# A nanobody on the substrate-binding protein of a LysR regulator

The surface covered by this nanobody runs from a helix near the target's C terminus, across neighbouring strands, to a group of polar loop and helix residues. The target is a LysR family transcriptional regulator substrate-binding protein from Psychrobacillus soli.

Target sequence: MGGIVNKRHQIEDTSVNLQSLIASGQLEVGLMSMPITNIRLEKETILEEDILLAIPTNHWLASYEEVNLKDCKDEPFIFIKEGNHFRKNTYDLCVQFGFEPKIVFDSININTCQSLVTAGVGISFVPRMVVNEFTISDKPMYLPIKAENINPKREIVMAYKNNRYLSKAARSFINTMKELYY

Starting nanobody: QVQLVESGGGLVQAGGSLRLSCAVSGRNLSTAIVGWFRQAPGKEREFVATISWSKGKTLYADSVKGRFTISRDTAKNMVFLQMNSLKIEDTALYYCAVGKLIAGPDGDDYKVELYWGQGTQVTVSS

Backbone model:
């Protein structure tokens, strides 16, 4: 019987709650998007993740290799609900490009947002790593966002209490991930 | 959920070769990094080689570079480690491993899922 063990399974939670769990000692380490607001935590950047635009396959943007986000100012947007960093970061990204997005729907679940894009309800932001996990048969198209003076990426960090280290195995895995994805 | 079964270990003379195989079963391997680690008696488990599942990019520990080759067959869900020019110091229990970085349901946090096989013994004799 081949081995399985979900070792080092982290509690899946919001970045704010993860910071509290780490600070209280209930969790040894967390992987999350910036910012880290708890001053008791140390952090280490592991990668910068692209933020992509998901569009319906019959959308006018489908003929492009990348999108200038300001061209989307009049589009209907589907967002993650308020209360997390991704919602705030993507909303602020629109503001940085010069517009407030017209949000026609929001959800707590990113897969629901993607299904609505497929259904033609609107366009949406998606982190690159989530794109690789979609299993729906009729996927959106995904476009990179043109990086003018604005960086359409987010920083993913490993956060931990001071004097705390990952195991050597977990550290080795993270290091190979940094090398292979960067 | 992910299962890993190693094979191909055994006894070999120094300077010889072995090929390790790992059958990987599971879903959502597109962001996975698959690799080999080893543990000699009384030592900590150490990195040997990894390969990104989707892109096929490889990384090797300095101690094995030029002698070992990692590869994968995505159609058969297999990972291989070709070990040439084996040294006595290569004697260890070799583990296949899969690591995944998983985004949370709201896209805001991440976790690492690590899966390990049972290991296959490689013994290099003089």
């Amino acid at each position: 019987m081949g081995g399985i063990v979900n070792k080092r399974h982290q509690i899946e939670d919001t970045s704010v709650n993860l910071q509290s769990l780490i600070a209280s000692g209930q969790l040894e380490v967390g992987l999350m998007s910036m910012p880290i607001t708890n001053i008791r935590l140390e952090k280490e950047t592991i990668l910068e993740e692209d933020i992509l635009l998901a569009i319906p396959t019959n959308h006018w943007l489908a003929s492009y290799e990348e999108v200038n986000l300001k061209d989307c100012k009049d589009e209907p947007f589907i967002f993650i609900k308020e209360g997390n960093h991704f919602r705030k970061n993507t909303y602020d990204l629109c503001v940085q490009f010069g517009f407030e997005p017209k949000i026609v729907f929001d959800s707590i679940n990113i897969n629901t947002c993607q299904s609505l894009v497929t259904a033609g309800v609107g366009i949406s932001f998606v982190p690159r790593m989530v794109v690789n996990e979609f299993t729906i048969s009729d996927k959106p198209m995904y476009l990179p966002i043109k990086a003018e003076n604005i960086n359409p990426k987010r920083e993913i960090v490993m956060a931990y209490k001071n004097n705390r280290y990952l195991s050597k195995a977990a550290r080795s895995f993270i290091n190979t991930m940094k090398e292979l994805y960067y | 959920q992910v299962q890993l079964v190693e094979s191909g270990g055994g006894l070999v003379q120094a300077g010889g070769s072995l090929r390790l195989s790992c059958a990987v079963s599971g879903r959502n391997l597109s962001t996975a990094i698959v690799g080999w680690f080893r543990q000699a008696p009384g030592k900590e488990r150490e990195f040997v080689a990894t390969i990104s599942w989707s892109k096929g990019k490889t990384l090797y520990a300095d101690s094995v570079k030029g002698r070992f080759t990692i590869s994968r067959d995505t159609a058969k869900n297999m990972v291989f480690l070709q070990m040439n020019s084996l040294k006595i110091e290569d004697t260890a229990l070799y583990y296949c491993a899969v690591g995944k970085l998983i985004a949370g349901p709201d896209g805001d946090d991440y976790k690492v899922e690590l899966y390990w096989g049972q290991g296959t013994q490689v013994t290099v004799s003089s």

Numbering is sequential along each chain and follows no antibody scheme. All structures are modelled, and every statement about binding is a prediction from those models, not a measurement. Each trial mutates the baseline, the best nanobody so far, and its mutations are dropped unless the variant becomes the new baseline.

## The CDR loops and the Phe173 helix

Trial 1 changes asparagine 28 to isoleucine and glycine 107 to asparagine. In CDR1, Asn28 grazes target Glu133 and Thr135; in CDR3, the Gly107 backbone hydrogen-bonds to target Arg154. The pair is predicted to destabilize the complex. No reliable pose emerges, so neither mutation can be singled out.

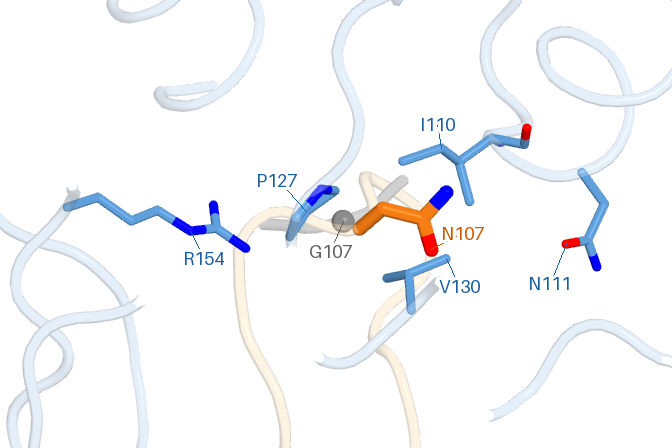
Glycine 107 to asparagine, overlaid on the earlier pose near target Ile110 and Arg154, with the old side chain gray, the new orange and target residues blue. The close-ups each come from a single predicted structure, whose polar contacts are dashed; the text counts only contacts that most of the models share.

Trial 2 mutates leucine 101 to glutamate and leucine 114 to glutamate. These CDR3 leucines lie against the target's Leu31 and Met177, and its Ala170 and Phe173, respectively. Strong destabilization is predicted. The pose is uncertain, but burying carboxylates against nonpolar groups is a plausible cost.

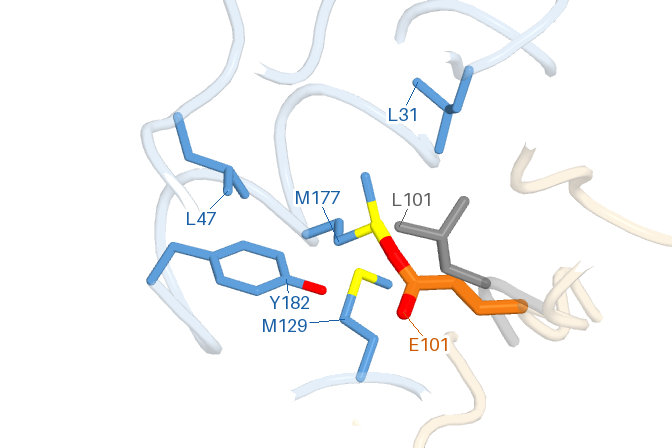
Leucine 101 to glutamate, near target Leu31, Met129 and Met177.

Trial 3 converts isoleucine 33 to arginine, at a CDR1 position resting on target Phe173, Thr176 and Met177. This is predicted to stabilize the complex and becomes the baseline. The arginine packs along the target helix, hydrogen-bonds to Thr176 and forms a salt bridge with Glu179. Its long hydrocarbon stem and polar tip may suit this mixed surface.

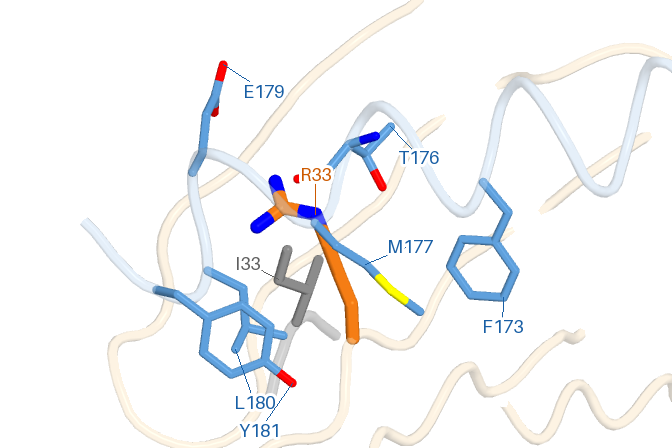
Isoleucine 33 to arginine, beside target Thr176, Met177 and Glu179.

In trial 4, aspartate 109 to glycine removes a CDR3 side chain lying against target Leu18 and Met32. The complex is predicted to be destabilized. Glycine hardly reaches the target, and the neighbouring Asp108 loses a backbone hydrogen bond to target Ser33. Lost packing and a looser loop may both contribute.

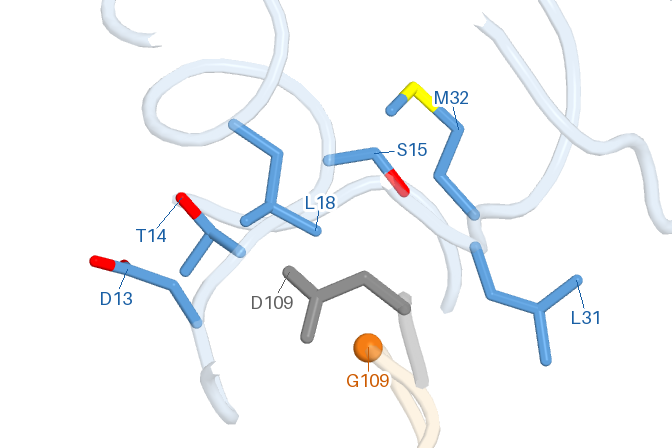
Aspartate 109 to glycine, near target Leu18, Leu31 and Met32.

Trial 5 combines arginine 33 to histidine with glycine 35 to arginine. Arg33 holds its bonds to target Thr176 and Glu179, while Gly35 just brushes target Phe173. The prediction is a large destabilization. Without a trustworthy pose, lost bonds at position 33 cannot be distinguished from crowding at 35.

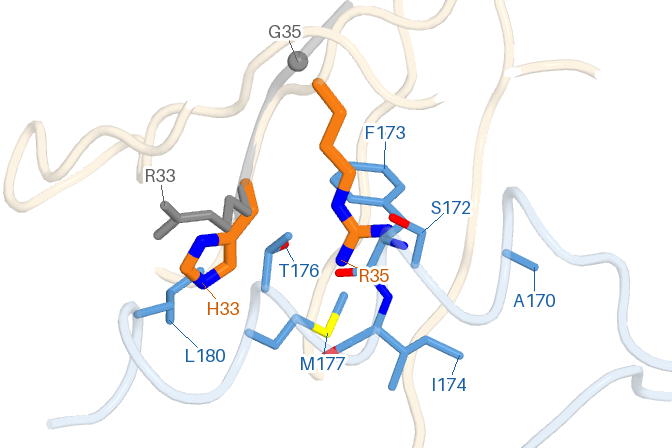
Arginine 33 to histidine and glycine 35 to arginine, overlaid on the earlier pose by target Phe173 and Thr176.

## CDR3 and the surface around Met177

Trial 6 introduces leucine 101 to tryptophan and glycine 104 to leucine. Leu101 touches target Leu31, Met177 and Tyr181, whereas Gly104 skims target Ile110. Together they are predicted to stabilize the complex, giving a new baseline. Trp101 packs on target Met129 and Met177 and hydrogen-bonds to the Met129 backbone; Leu104 reaches target Thr14 and Leu18. Both add nonpolar contact, so either could explain the gain.

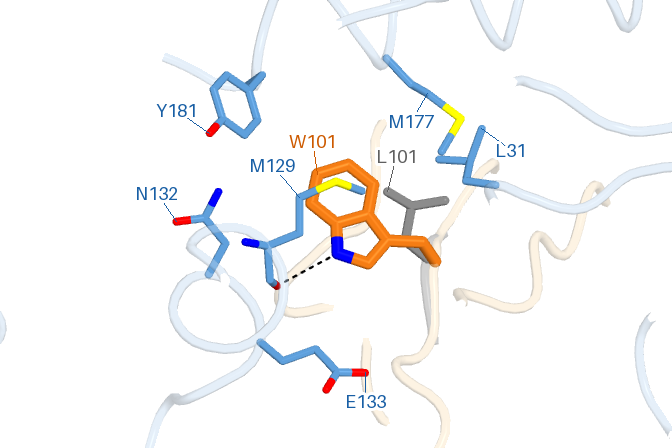
Leucine 101 to tryptophan, among target Leu31, Met129 and Met177.

Trial 7 changes glycine 99 to leucine, at a CDR3 site in faint contact with target Phe173 and Met177. Stabilization is predicted, and this variant becomes the baseline. Leucine packs against target Phe173, Ile174 and Met177, probably filling hydrophobic space that glycine leaves empty.

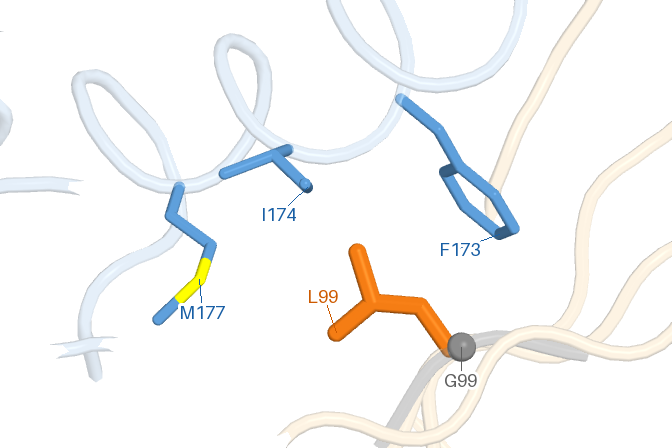
Glycine 99 to leucine, facing target Phe173, Ile174 and Met177.

Trial 8 pairs lysine 57 to phenylalanine with alanine 103 to leucine. Lys57, in CDR2, grazes target Leu180 and Tyr182; the Ala103 backbone hydrogen-bonds to target Glu133. The pair is predicted to stabilize the complex, and both enter the baseline. Phe57 meets target Tyr181, and Leu103 settles against target Ile110, Pro127 and Val130. Added hydrophobic burial is the likely reason, though this trial cannot apportion it.

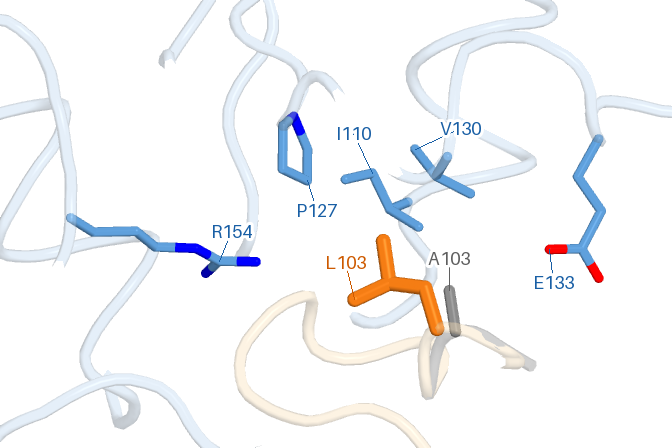
Alanine 103 to leucine, near target Ile110, Pro127 and Val130.

Trial 9 tests valine 34 to tryptophan with leucine 99 to serine. Val34 scarcely contacts target Phe173, while Leu99 covers target Phe173, Ile174 and Met177. The complex is predicted to be greatly destabilized. Trp34 gains no contact, and Ser99 keeps only Phe173. Lost packing may be responsible, though the bulky tryptophan could also disturb the nanobody's fold.

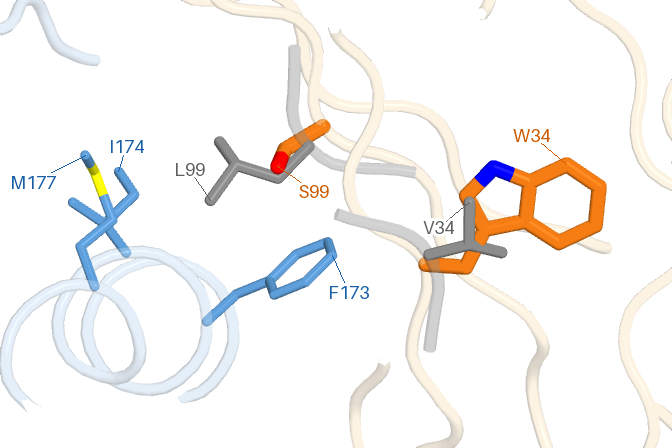
Valine 34 to tryptophan and leucine 99 to serine, by target Phe173, Ile174 and Met177.

Trial 10 makes one mutation, leucine 99 to asparagine, over the same three target residues. It is predicted to destabilize the complex severely. Asparagine, like serine, retains only Phe173. Since it approaches leucine in size, the site probably needs nonpolar character as well as volume.

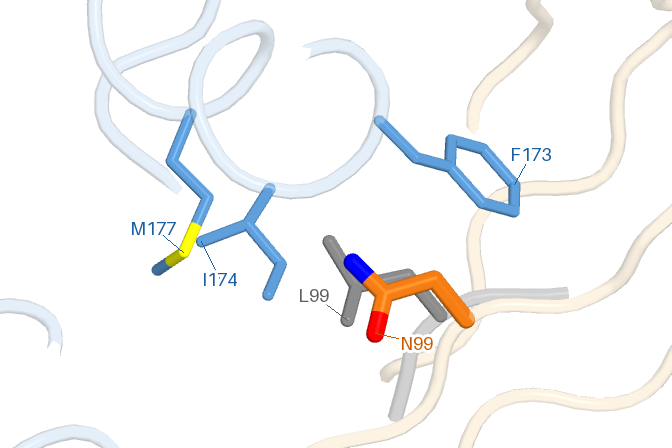
Leucine 99 to asparagine, facing target Phe173, Ile174 and Met177.

## CDR2 and the tip of CDR3

In trial 11, phenylalanine 57 to serine replaces the ring lying on target Tyr181. Predicted stability is essentially unchanged. Serine touches target Leu180 instead. The ring appears dispensable, which indirectly points to Leu103 as the main contributor in trial 8.

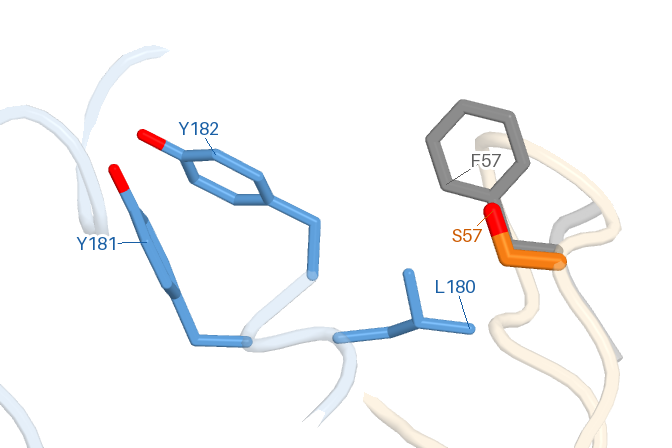
Phenylalanine 57 to serine, near target Leu180, Tyr181 and Tyr182.

Trial 12 joins serine 52 to asparagine with aspartate 106 to alanine. Ser52, in CDR2, hydrogen-bonds to the backbone of target Tyr182, and Asp106, in CDR3, to target Ser15 and Asn84. A large destabilization is predicted. Asn52 only grazes target Leu180, while Ala106 packs on target Ile80 and Asn84 and forms a backbone bond with target Ile108. These contacts apparently fail to replace the original hydrogen bonds, but either mutation could dominate.

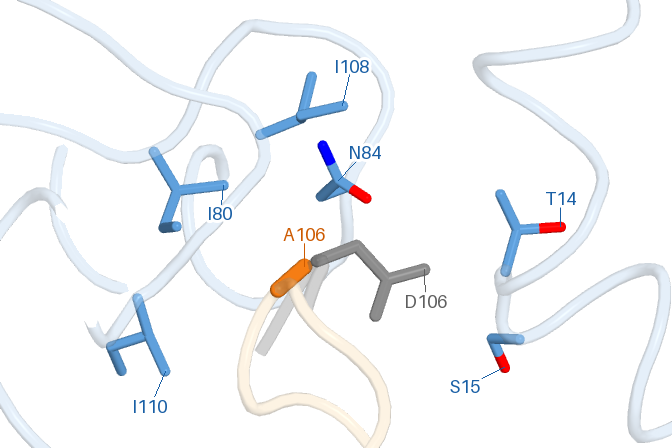
Aspartate 106 to alanine, among target Ser15, Ile80, Asn84 and Ile108.

Trial 13 changes leucine 104 to phenylalanine, where the leucine rests on target Thr14, Ser15 and Leu18. The mutation is predicted to leave stability about the same. The ring touches the same three residues, so its extra bulk seems to add little.

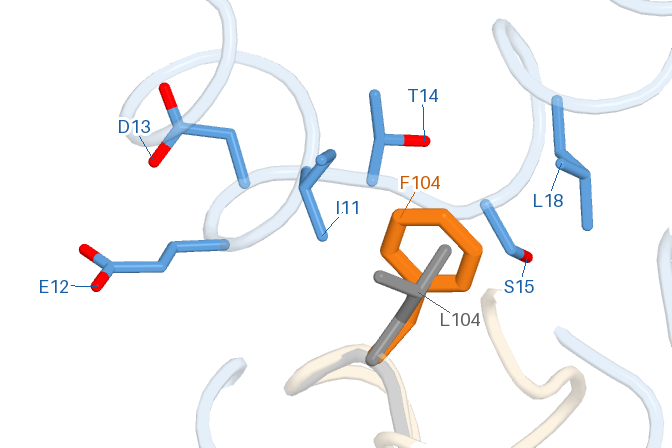
Leucine 104 to phenylalanine, beside target Thr14, Ser15 and Leu18.

Trial 14 tries leucine 104 to threonine on that same patch. The complex is predicted to be neither stabilized nor destabilized appreciably. Threonine also keeps all three contacts, suggesting a site tolerant of both size and polarity.

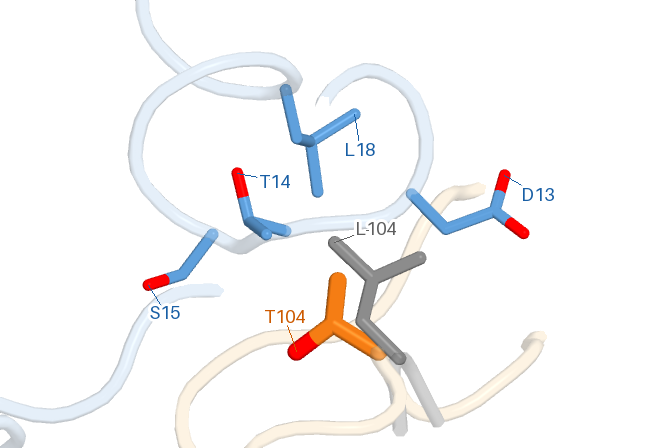
Leucine 104 to threonine, beside target Thr14, Ser15 and Leu18.

Trial 15 couples serine 52 to threonine with aspartate 108 to glutamate. Ser52 bonds to the target's Tyr182 backbone; Asp108 bonds to target Ser33 and the backbones of His85 and Phe86. Little change in stability is predicted. Thr52 loses its bond, while Glu108 keeps bonds to Ser33 and His85 and adds a backbone bond to target Arg154. The retained carboxylate may preserve enough of the network. Position 52 tolerating this loss hints that Asp106 matters more in trial 12.

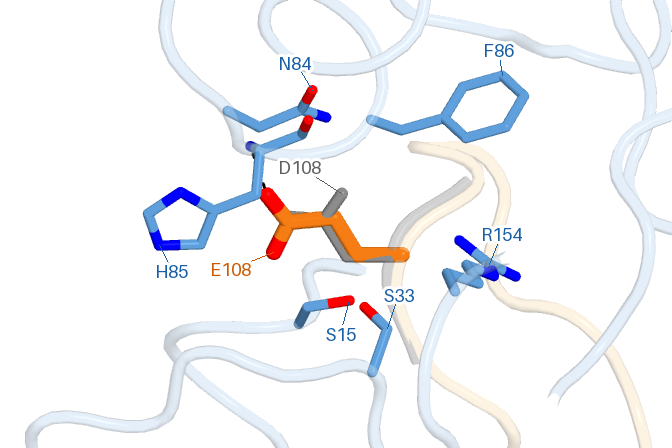
Aspartate 108 to glutamate, among target Ser33, His85, Phe86 and Arg154.

## CDR1 between the helix and the Glu133 loop

Trial 16 restores two starting residues through arginine 33 to isoleucine and phenylalanine 57 to lysine. In this baseline Arg33 packs on target Phe173 and Thr176, and Phe57 on target Tyr181. The pair is predicted to destabilize the complex. Ile33 touches target Phe173, Met177, Leu180 and Tyr181, and Lys57 touches Leu180. Trials 3 and 11 make position 33 the likelier cause, although lysine is not tested alone.

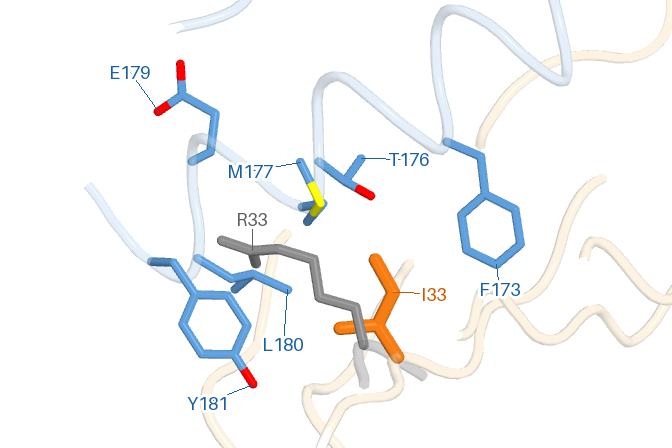
Arginine 33 to isoleucine, near target Phe173, Met177, Leu180 and Tyr181.

Trial 17 mutates arginine 33 to tyrosine, again starting from contacts with target Phe173 and Thr176. Destabilization is predicted. Like isoleucine, tyrosine reaches target Met177 and Leu180 but misses Thr176. The contacts do not fully explain arginine's advantage, since its earlier salt bridge is absent from this baseline.

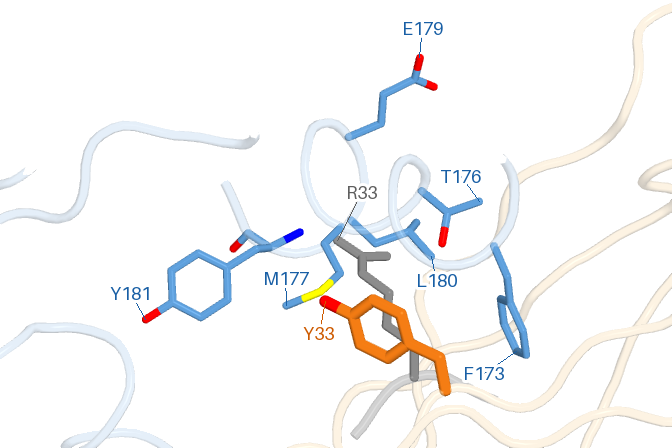
Arginine 33 to tyrosine, near target Phe173, Thr176, Met177 and Leu180.

Trial 18 changes threonine 31 to phenylalanine, replacing a CDR1 residue hydrogen-bonded to target Glu133. Predicted stability holds roughly steady. The ring packs on target Val130, Val131 and Asn132, perhaps offsetting the loss of that bond and of one from the nanobody's Ser30 to Asn132.

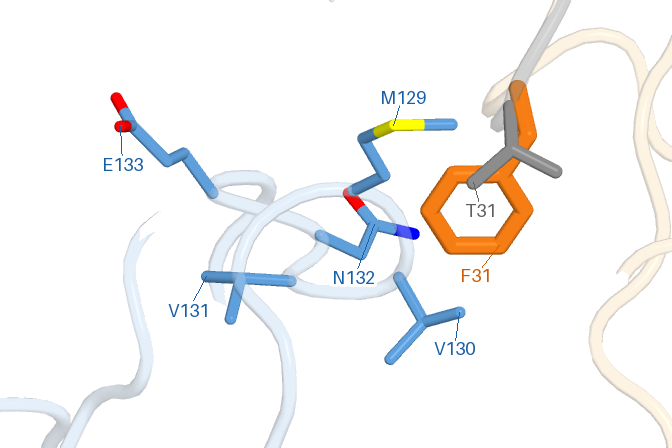
Threonine 31 to phenylalanine, by target Val130, Val131, Asn132 and Glu133.

## The assembled interface

The best design is the baseline from trial 8, carrying Arg33, Phe57, Leu99, Trp101, Leu103 and Leu104. Its complex is predicted to be far more stable than the starting one, and its interface is modelled with confidence.

Final nanobody: QVQLVESGGGLVQAGGSLRLSCAVSGRNLSTARVGWFRQAPGKEREFVATISWSKGFTLYADSVKGRFTISRDTAKNMVFLQMNSLKIEDTALYYCAVLKWILLPDGDDYKVELYWGQGTQVTVSS

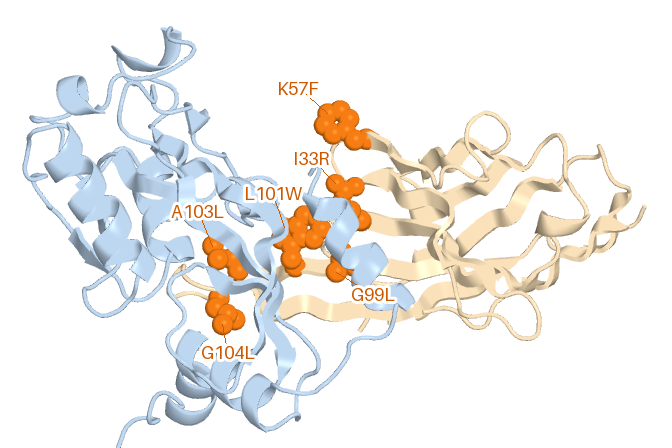
The whole final complex, with the target pale blue, the nanobody pale orange and side chains that differ from the start as orange spheres.

The predictions favor a binder that covers the target's Phe173, Ile174 and Met177 with nonpolar side chains. The clearest case is leucine at nanobody position 99, and arginine is preferred nearby at 33. Trp101 against target Met129 and Leu103 against target Ile110, Pro127 and Val130 extend the hydrophobic contact, though each is supported only by a paired mutation.

At the polar end, the predictions favor keeping the nanobody's Asp106, an acidic residue at 108 and Asp109, which bond to the target around Ser15, Ser33 and His85. Positions 31, 57 and 104 accept varied side chains. The models argue against small or polar residues at 99, isoleucine or tyrosine at 33, glycine at 109, and paired negative charges at 101 and 114.